The target is a DUF1364 domain-containing protein from Pseudomonadota.

Target sequence: MTDLRKLARGQPCQLRLPGICNHDNETTVLAHVKAGWCGSSKPPDICGIWMCSNCHDVFDGRRYSEYSRTELDAEALRALTQQLVWYVRHGVVRW

Starting nanobody sequence: QVQLVESGGGLVQPGGSLRLSCAASRSLSDYYEYGWYRQAPGKERESVASHSQWRPPYYADSVKGRFTISRDNAKNTVYLQMNSLKPEDTAVYYCTTYDDYEPPFSWGQGTQVTVSS

All structures and outcomes described here come from computation, and none has been measured experimentally.

## Variant 1: positions 33, 55 and 100

Changing the binder's Glu33 to Tyr, Arg55 to Gln and Asp100 to Ile gives a variant that ranks far lower than the starting design, which remains the parent sequence. In the parent, Glu33 forms a salt bridge with target Arg16 and Arg55 another with target Glu75, while Asp100 only grazes target Arg89. Neutral replacements cannot keep either bridge, a plausible cause of the decline, although the variant cannot be placed reliably on the target.

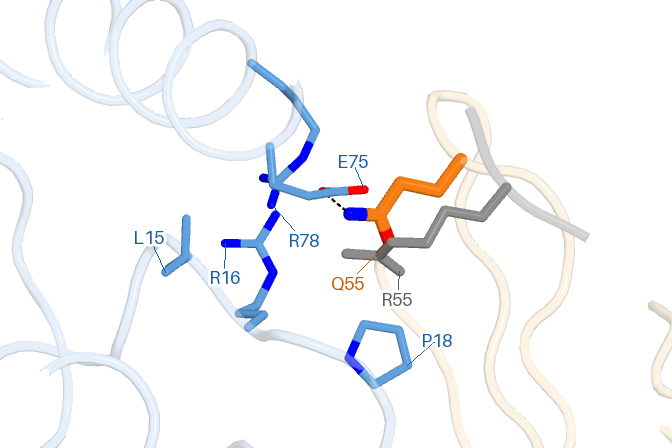
Binder Arg55 to Gln near target Arg16, Glu75 and Arg78, with the old side chain gray, the new one orange and target residues blue. Here and below, any dashes link polar atoms that lie close in one sampled model; the description keeps to bonds found in a majority of the models.

## Variant 2: position 98

The single substitution Tyr98 to Glu, in CDR3, is strongly disfavored by the calculation. The tyrosine hydrogen-bonds to target Gln14 and lies against target Arg16 and Gln82, whereas glutamate yields no dependable binding geometry. Despite the nearby arginine, a ring appears more useful here than a negative charge.

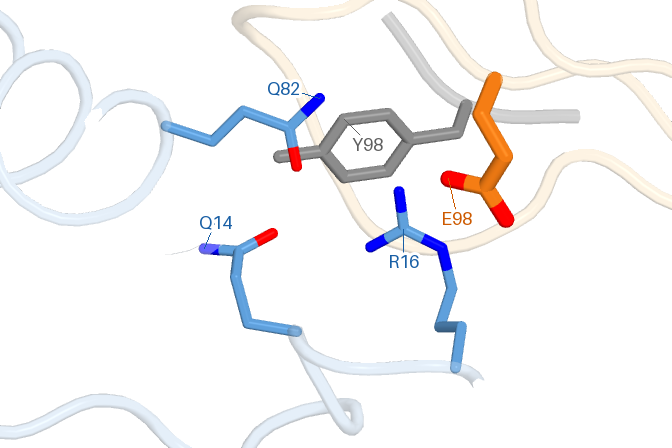
Binder Tyr98 to Glu, with target Gln14, Arg16 and Gln82.

## Variant 3: positions 55 and 105

With Arg55 to Asn and Phe105 to Thr, the design is far inferior by the score. Besides its salt bridge, Arg55 reaches the backbone of target Arg16 and the ring of target Pro18, while Phe105 rests on target Pro12. The shorter, polar replacements may forfeit these contacts, but the modelled complex is too uncertain to show this.

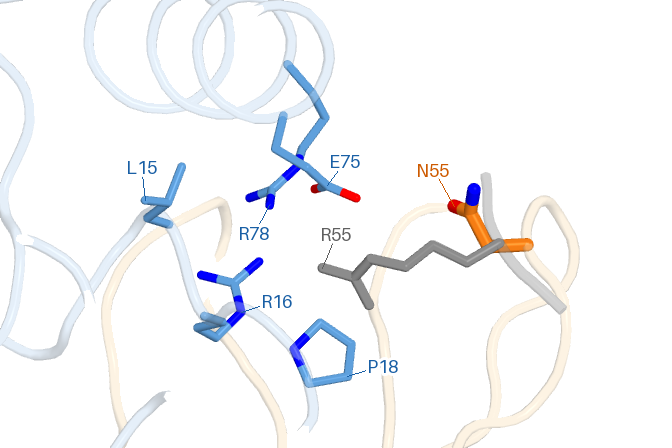
Binder Arg55 to Asn, with the variant overlaid on the parent's pose near target Arg16, Pro18 and Glu75.

## Variant 4: positions 98, 103 and 104

Tyr98 to Phe, Pro103 to Leu and Pro104 to Thr together rank higher, and all three enter the parent sequence. Where Pro103 meets only target Pro12, Leu103 settles among target Gln14, Trp50, Gln82, Gln83 and Trp86, and the backbone of binder Glu102 gains a hydrogen bond to that last tryptophan. Phe98 gives up the hydrogen bond to target Gln14 but lies against it and Arg16, and Thr104 merely brushes target Pro12. Burying leucine beside two tryptophans is a likely benefit, though the substitutions are not separated.

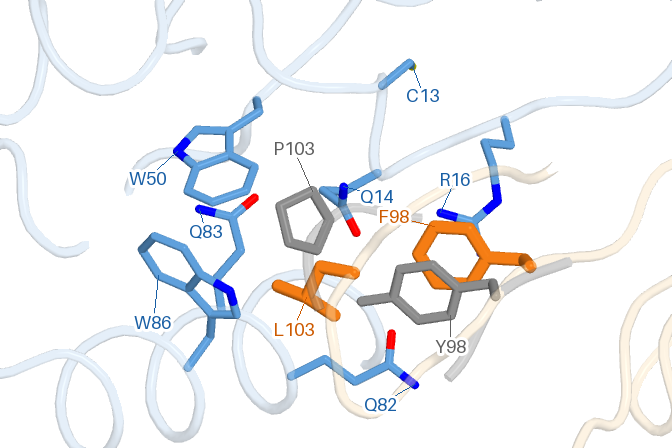
Binder Pro103 to Leu and Tyr98 to Phe, with target Gln14, Arg16, Trp50 and Trp86.

## Variant 5: positions 54 and 105

The calculation favors Trp54 to Tyr combined with Phe105 to Val, and both are carried forward. Tyr54 still leans on target Arg78 but lacks the tryptophan's hydrogen bond to target Glu75. Val105 scarcely reaches target Arg16 and His23, which Phe105 contacts in the parent, and the backbone bond from binder Glu102 disappears. These losses do not explain the improvement.

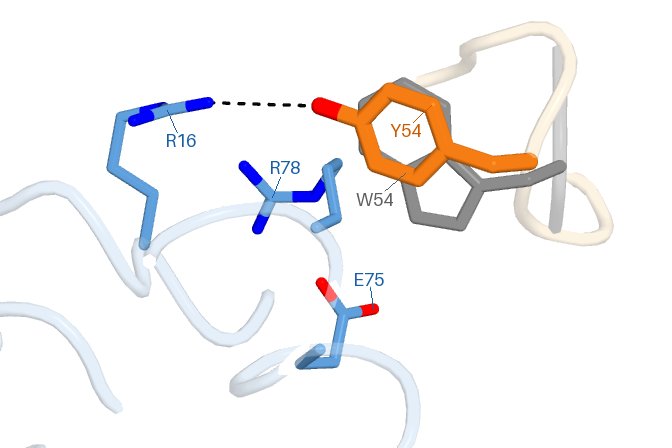
Binder Trp54 to Tyr, with target Arg16, Glu75 and Arg78.

## Variant 6: positions 55 and 101

Arg55 to Gln with Tyr101 to Ile ranks lower than the parent sequence. Gln55 hydrogen-bonds to target Glu75 but loses the salt bridge and the bonds to the target backbone at Leu15 and Arg16. Tyr101 holds target Arg89 through packing and a backbone hydrogen bond, whereas isoleucine only skims it. Either loss could matter, and the return of binder Glu102's backbone bond does not compensate.

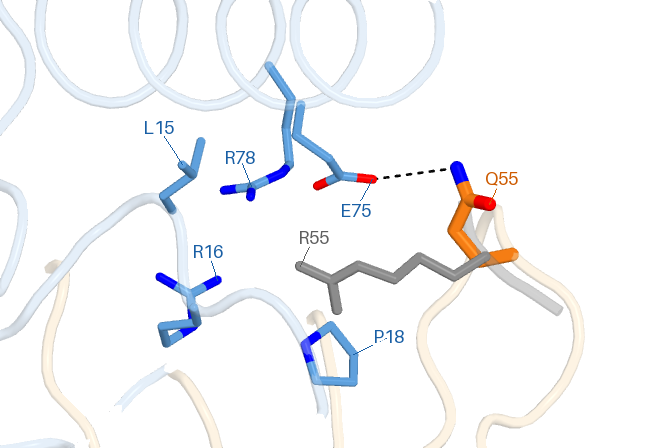
Binder Arg55 to Gln, with target Leu15, Arg16 and Glu75.

## Variant 7: positions 54 and 103

A variant carrying Tyr54 to Gln and Leu103 to Tyr is heavily disfavored. Gln54 lets go of target Arg78, and Tyr103 retains only target Trp86 among the leucine's partners, also losing a backbone hydrogen bond to target Gln14. Tyrosine may be too bulky or polar for this site, although the change at position 54 could share responsibility.

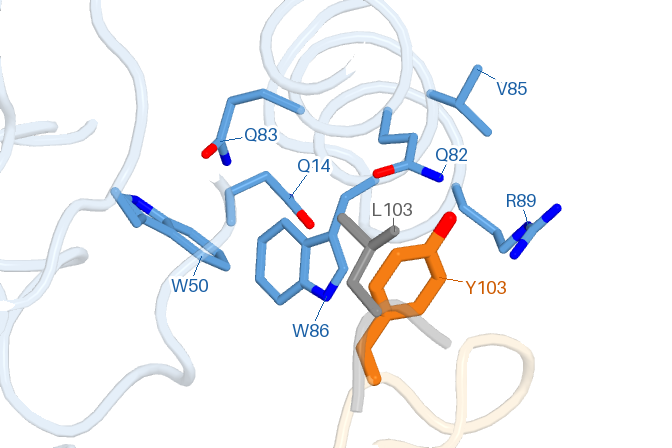
Binder Leu103 to Tyr, with target Gln14, Trp50, Gln82 and Trp86.

## Variant 8: positions 98, 101 and 105

Combining Phe98 to Tyr, Tyr101 to Glu and Val105 to Gly leaves the design much inferior by the score. Tyr98 hydrogen-bonds to target Gln14 and Arg16, but Glu101 hardly engages target Arg89 despite its complementary charge, and Gly105 makes no lasting contact. Lost packing and a more flexible loop may outweigh the new bonds.

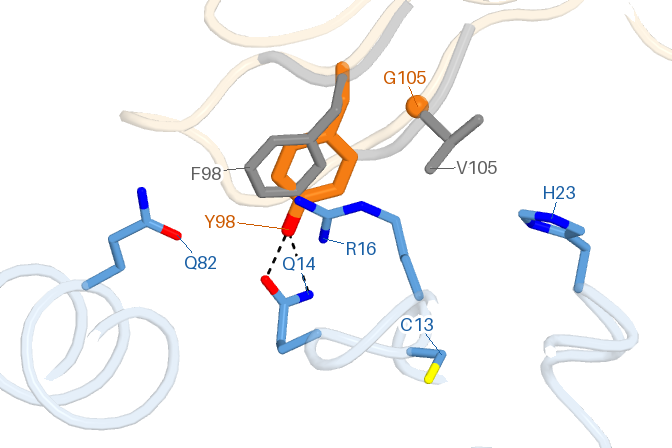
Binder Phe98 to Tyr and Val105 to Gly, with target Gln14, Arg16 and His23.

## Variant 9: positions 53, 98 and 103

Gln53 to Arg, Phe98 to Tyr and Leu103 to Phe jointly rank far lower. Position 53 has no stable partner before or after, and Tyr98 regains its bond to target Gln14. Phe103 keeps the leucine's neighbours but loses the backbone hydrogen bond to that same glutamine, which suggests a poorer fit. A new salt bridge between binder Glu102 and target Arg89 does not rescue the variant.

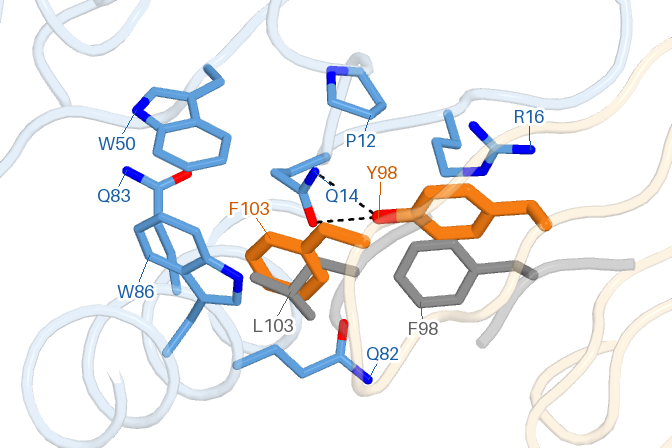
Binder Leu103 to Phe and Phe98 to Tyr, with target Gln14, Arg16, Trp50 and Trp86.

## Variant 10: position 32

Tyr32 to Pro, in CDR1, is superior by the score and joins the parent sequence. Neither residue consistently touches the target, and packing is lost elsewhere, between binder Arg55 and target Glu75 and between binder Phe98 and target Gln14. The contacts therefore offer no explanation. Proline might stiffen the loop beside binder Glu33, but this is conjecture.

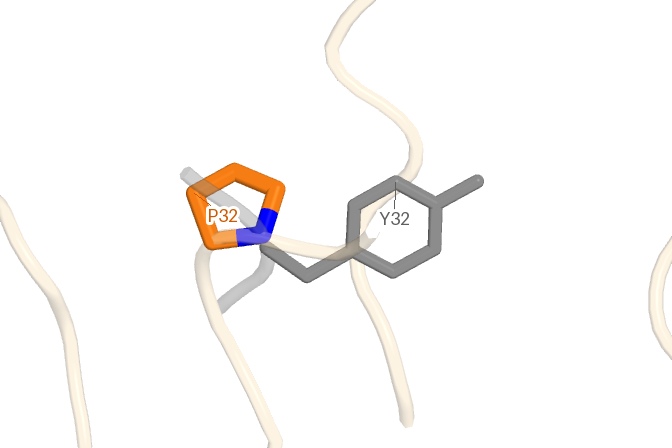
Binder Tyr32 to Pro, with no target residue close enough to be drawn.

## Variant 11: positions 55, 98 and 101

The calculation disfavors the combination of Arg55 to Met, Phe98 to Tyr and Tyr101 to Asp. Methionine spreads over target Leu17, Pro18, Tyr67 and Glu75, but cannot reproduce the arginine's salt bridge or its bond to the target backbone. Asp101 largely releases target Arg89. These losses seem to cost more than Tyr98 recovers by hydrogen-bonding to target Gln14 and Gln82.

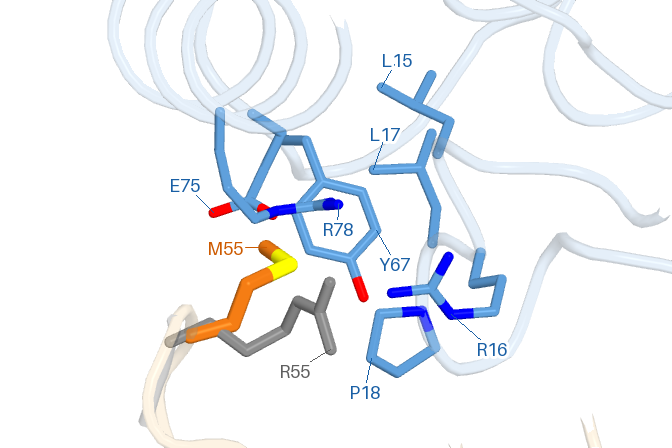
Binder Arg55 to Met, with target Leu17, Pro18, Tyr67 and Glu75.

## Variant 12: positions 31, 54 and 98

With Tyr31 to Phe, Tyr54 to Asp and Phe98 to Tyr, the design ranks lower. Position 31 stays out of steady contact. In the current parent, Tyr54 both rests on target Arg78 and hydrogen-bonds to target Gln82; aspartate does neither, and binder Arg55 loses its hold on target Leu15 and Pro18. The loosening of CDR2 probably outweighs the bonds from Tyr98 to target Gln14 and Arg16.

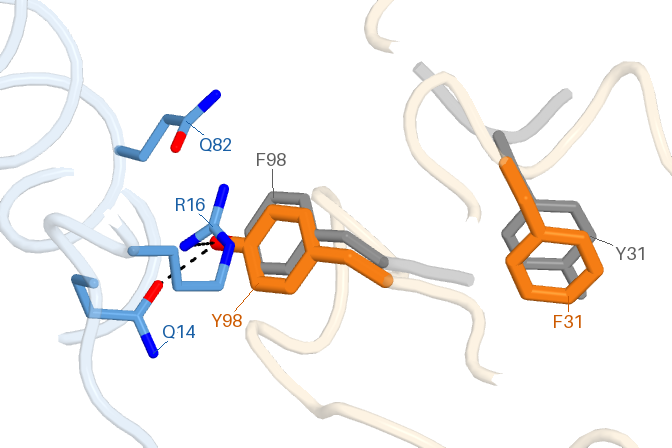
Binder Phe98 to Tyr and Tyr31 to Phe, with target Gln14, Arg16 and Gln82.

## Variant 13: position 58

Tyr58 to Val is inferior by the score. The tyrosine covers target Pro18 and Gly19, whereas valine reaches only the proline. A broad, flat ring seems better suited to this stretch of loop, where glycine offers backbone in place of a side chain.

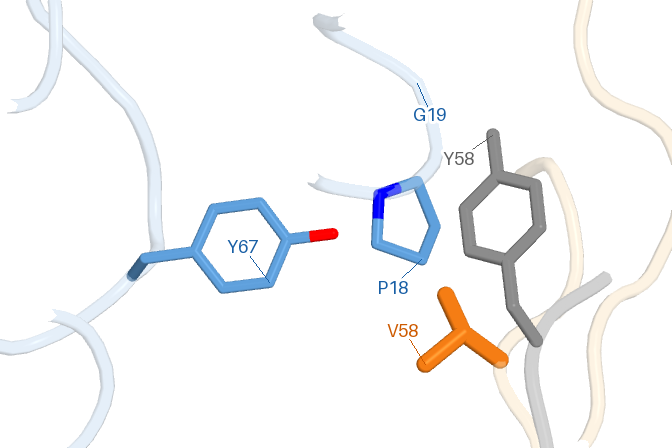
Binder Tyr58 to Val, with target Pro18, Gly19 and Tyr67.

## Variant 14: position 54

On its own, Tyr54 to Asp ranks below the parent sequence. The contacts with target Arg78 and Gln82 vanish again, as does the bond from binder Arg55 to the backbone of target Leu15. This isolates a cost at position 54 and suggests that a short carboxylate cannot replace a ring lying along the target's arginine.

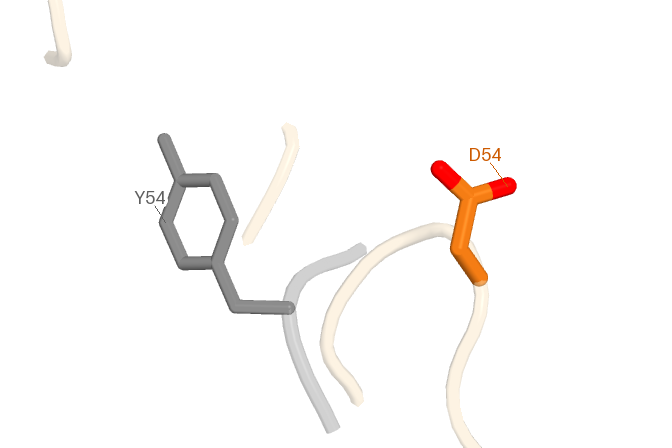
Binder Tyr54 to Asp, with the parent overlaid on the new pose and no target residue near enough to be drawn.

## Variant 15: position 103

Leu103 to Phe, made alone, is sharply disfavored by the calculation. Phenylalanine contacts the same target residues as leucine, yet the backbone hydrogen bond to target Gln14 is lost, along with the bond from binder Arg55 to target Leu15. Binder Asp100 gains a hydrogen bond to target Gln82 without offsetting the decline. Hydrophobicity alone thus appears insufficient, perhaps because the larger, rigid ring keeps the loop from seating closely.

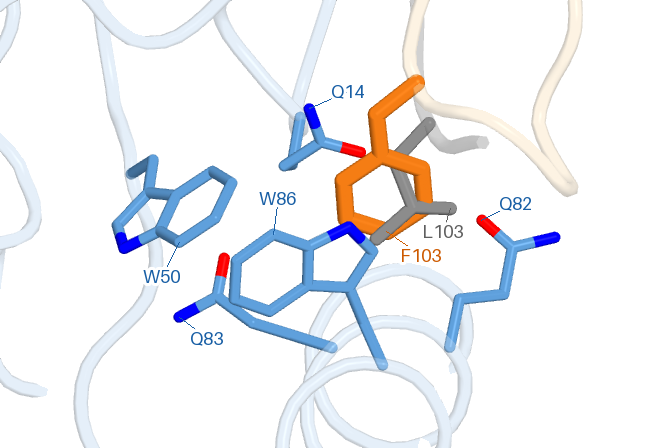
Binder Leu103 to Phe, with target Gln14, Trp50, Gln82, Gln83 and Trp86.

## Variant 16: positions 54 and 98

Pairing Tyr54 to Ala with Phe98 to Leu produces a variant that ranks much lower. Alanine reaches neither target Arg78 nor Gln82, and binder Arg55 again loses its bond to the target backbone. Leu98 still meets target Arg16, though possibly less well than a flat ring, and the cost cannot be divided between the two substitutions.

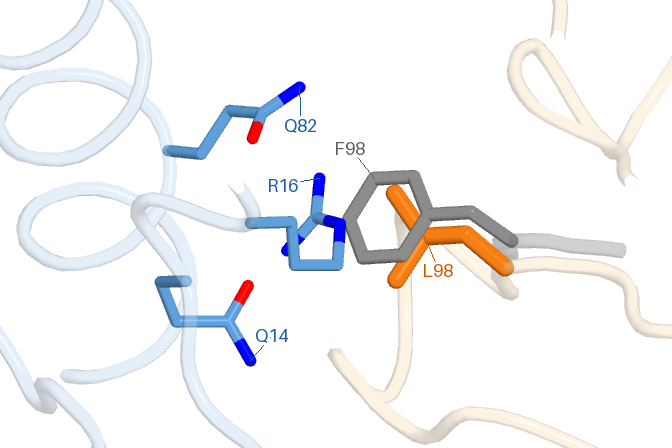
Binder Phe98 to Leu, with target Gln14, Arg16 and Gln82.

## Variant 17: positions 54 and 101

Tyr54 to Lys together with Tyr101 to Gln is inferior by the score. Lys54 finds no stable partner, perhaps being repelled by target Arg78, and binder Arg55 lets go of target Leu15. Gln101 makes only glancing contact with target Trp86 and Arg89. Each substitution removes a ring from a target arginine, which plausibly accounts for the result.

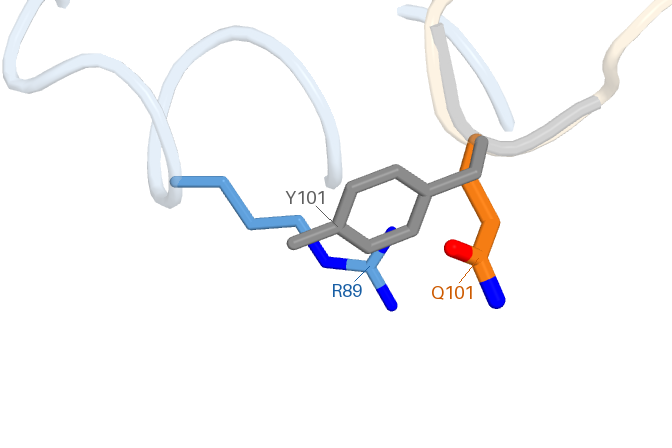
Binder Tyr101 to Gln, with target Arg89.

## What the predictions favor

The best design is variant 10, which ranks far higher than the start and has a confidently predicted interface. It carries Tyr32 to Pro, Trp54 to Tyr, Tyr98 to Phe, Pro103 to Leu, Pro104 to Thr and Phe105 to Val.

Final sequence: QVQLVESGGGLVQPGGSLRLSCAASRSLSDYPEYGWYRQAPGKERESVASHSQYRPPYYADSVKGRFTISRDNAKNTVYLQMNSLKPEDTAVYYCTTFDDYELTVSWGQGTQVTVSS

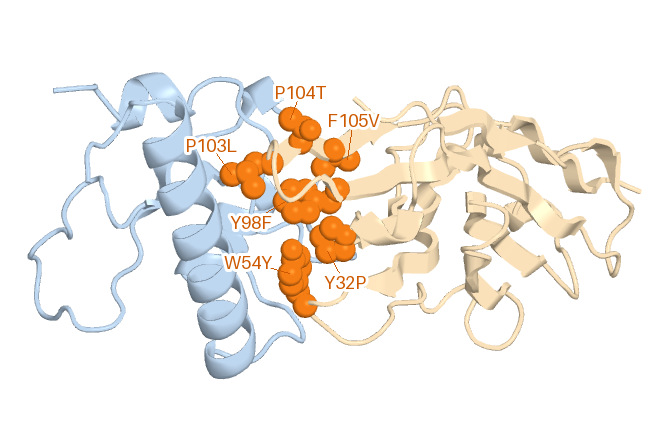
The final complex, with the target pale blue, the binder pale orange and side chains that differ from the start as orange spheres.

The predictions favor a binder that lays aromatic rings against the target's arginines: Tyr54 on Arg78, Phe98 on Arg16 and Tyr101 on Arg89. They also favor leucine at binder position 103, beside target Trp50 and Trp86 with a backbone bond to Gln14, and tyrosine at 58 over target Pro18 and Gly19. Binder Glu33 and Arg55 supply salt bridges to target Arg16 and Glu75, and proline at 32 helps without direct contact. In the framework, Tyr37 and Trp107 meet target His23, and Arg45 bonds to the backbone of target Asn22. The preferences at 33, 55 and 101, and for phenylalanine over tyrosine at 98, are less certain because they rest on combined substitutions.

The calculations argue against aromatic residues at 103, small or charged residues at 54, and trading a ring for an acidic side chain simply because a target arginine is near. On this surface, predicted binding appears to depend more on well-fitted packing and the existing salt bridges than on additional side-chain hydrogen bonds.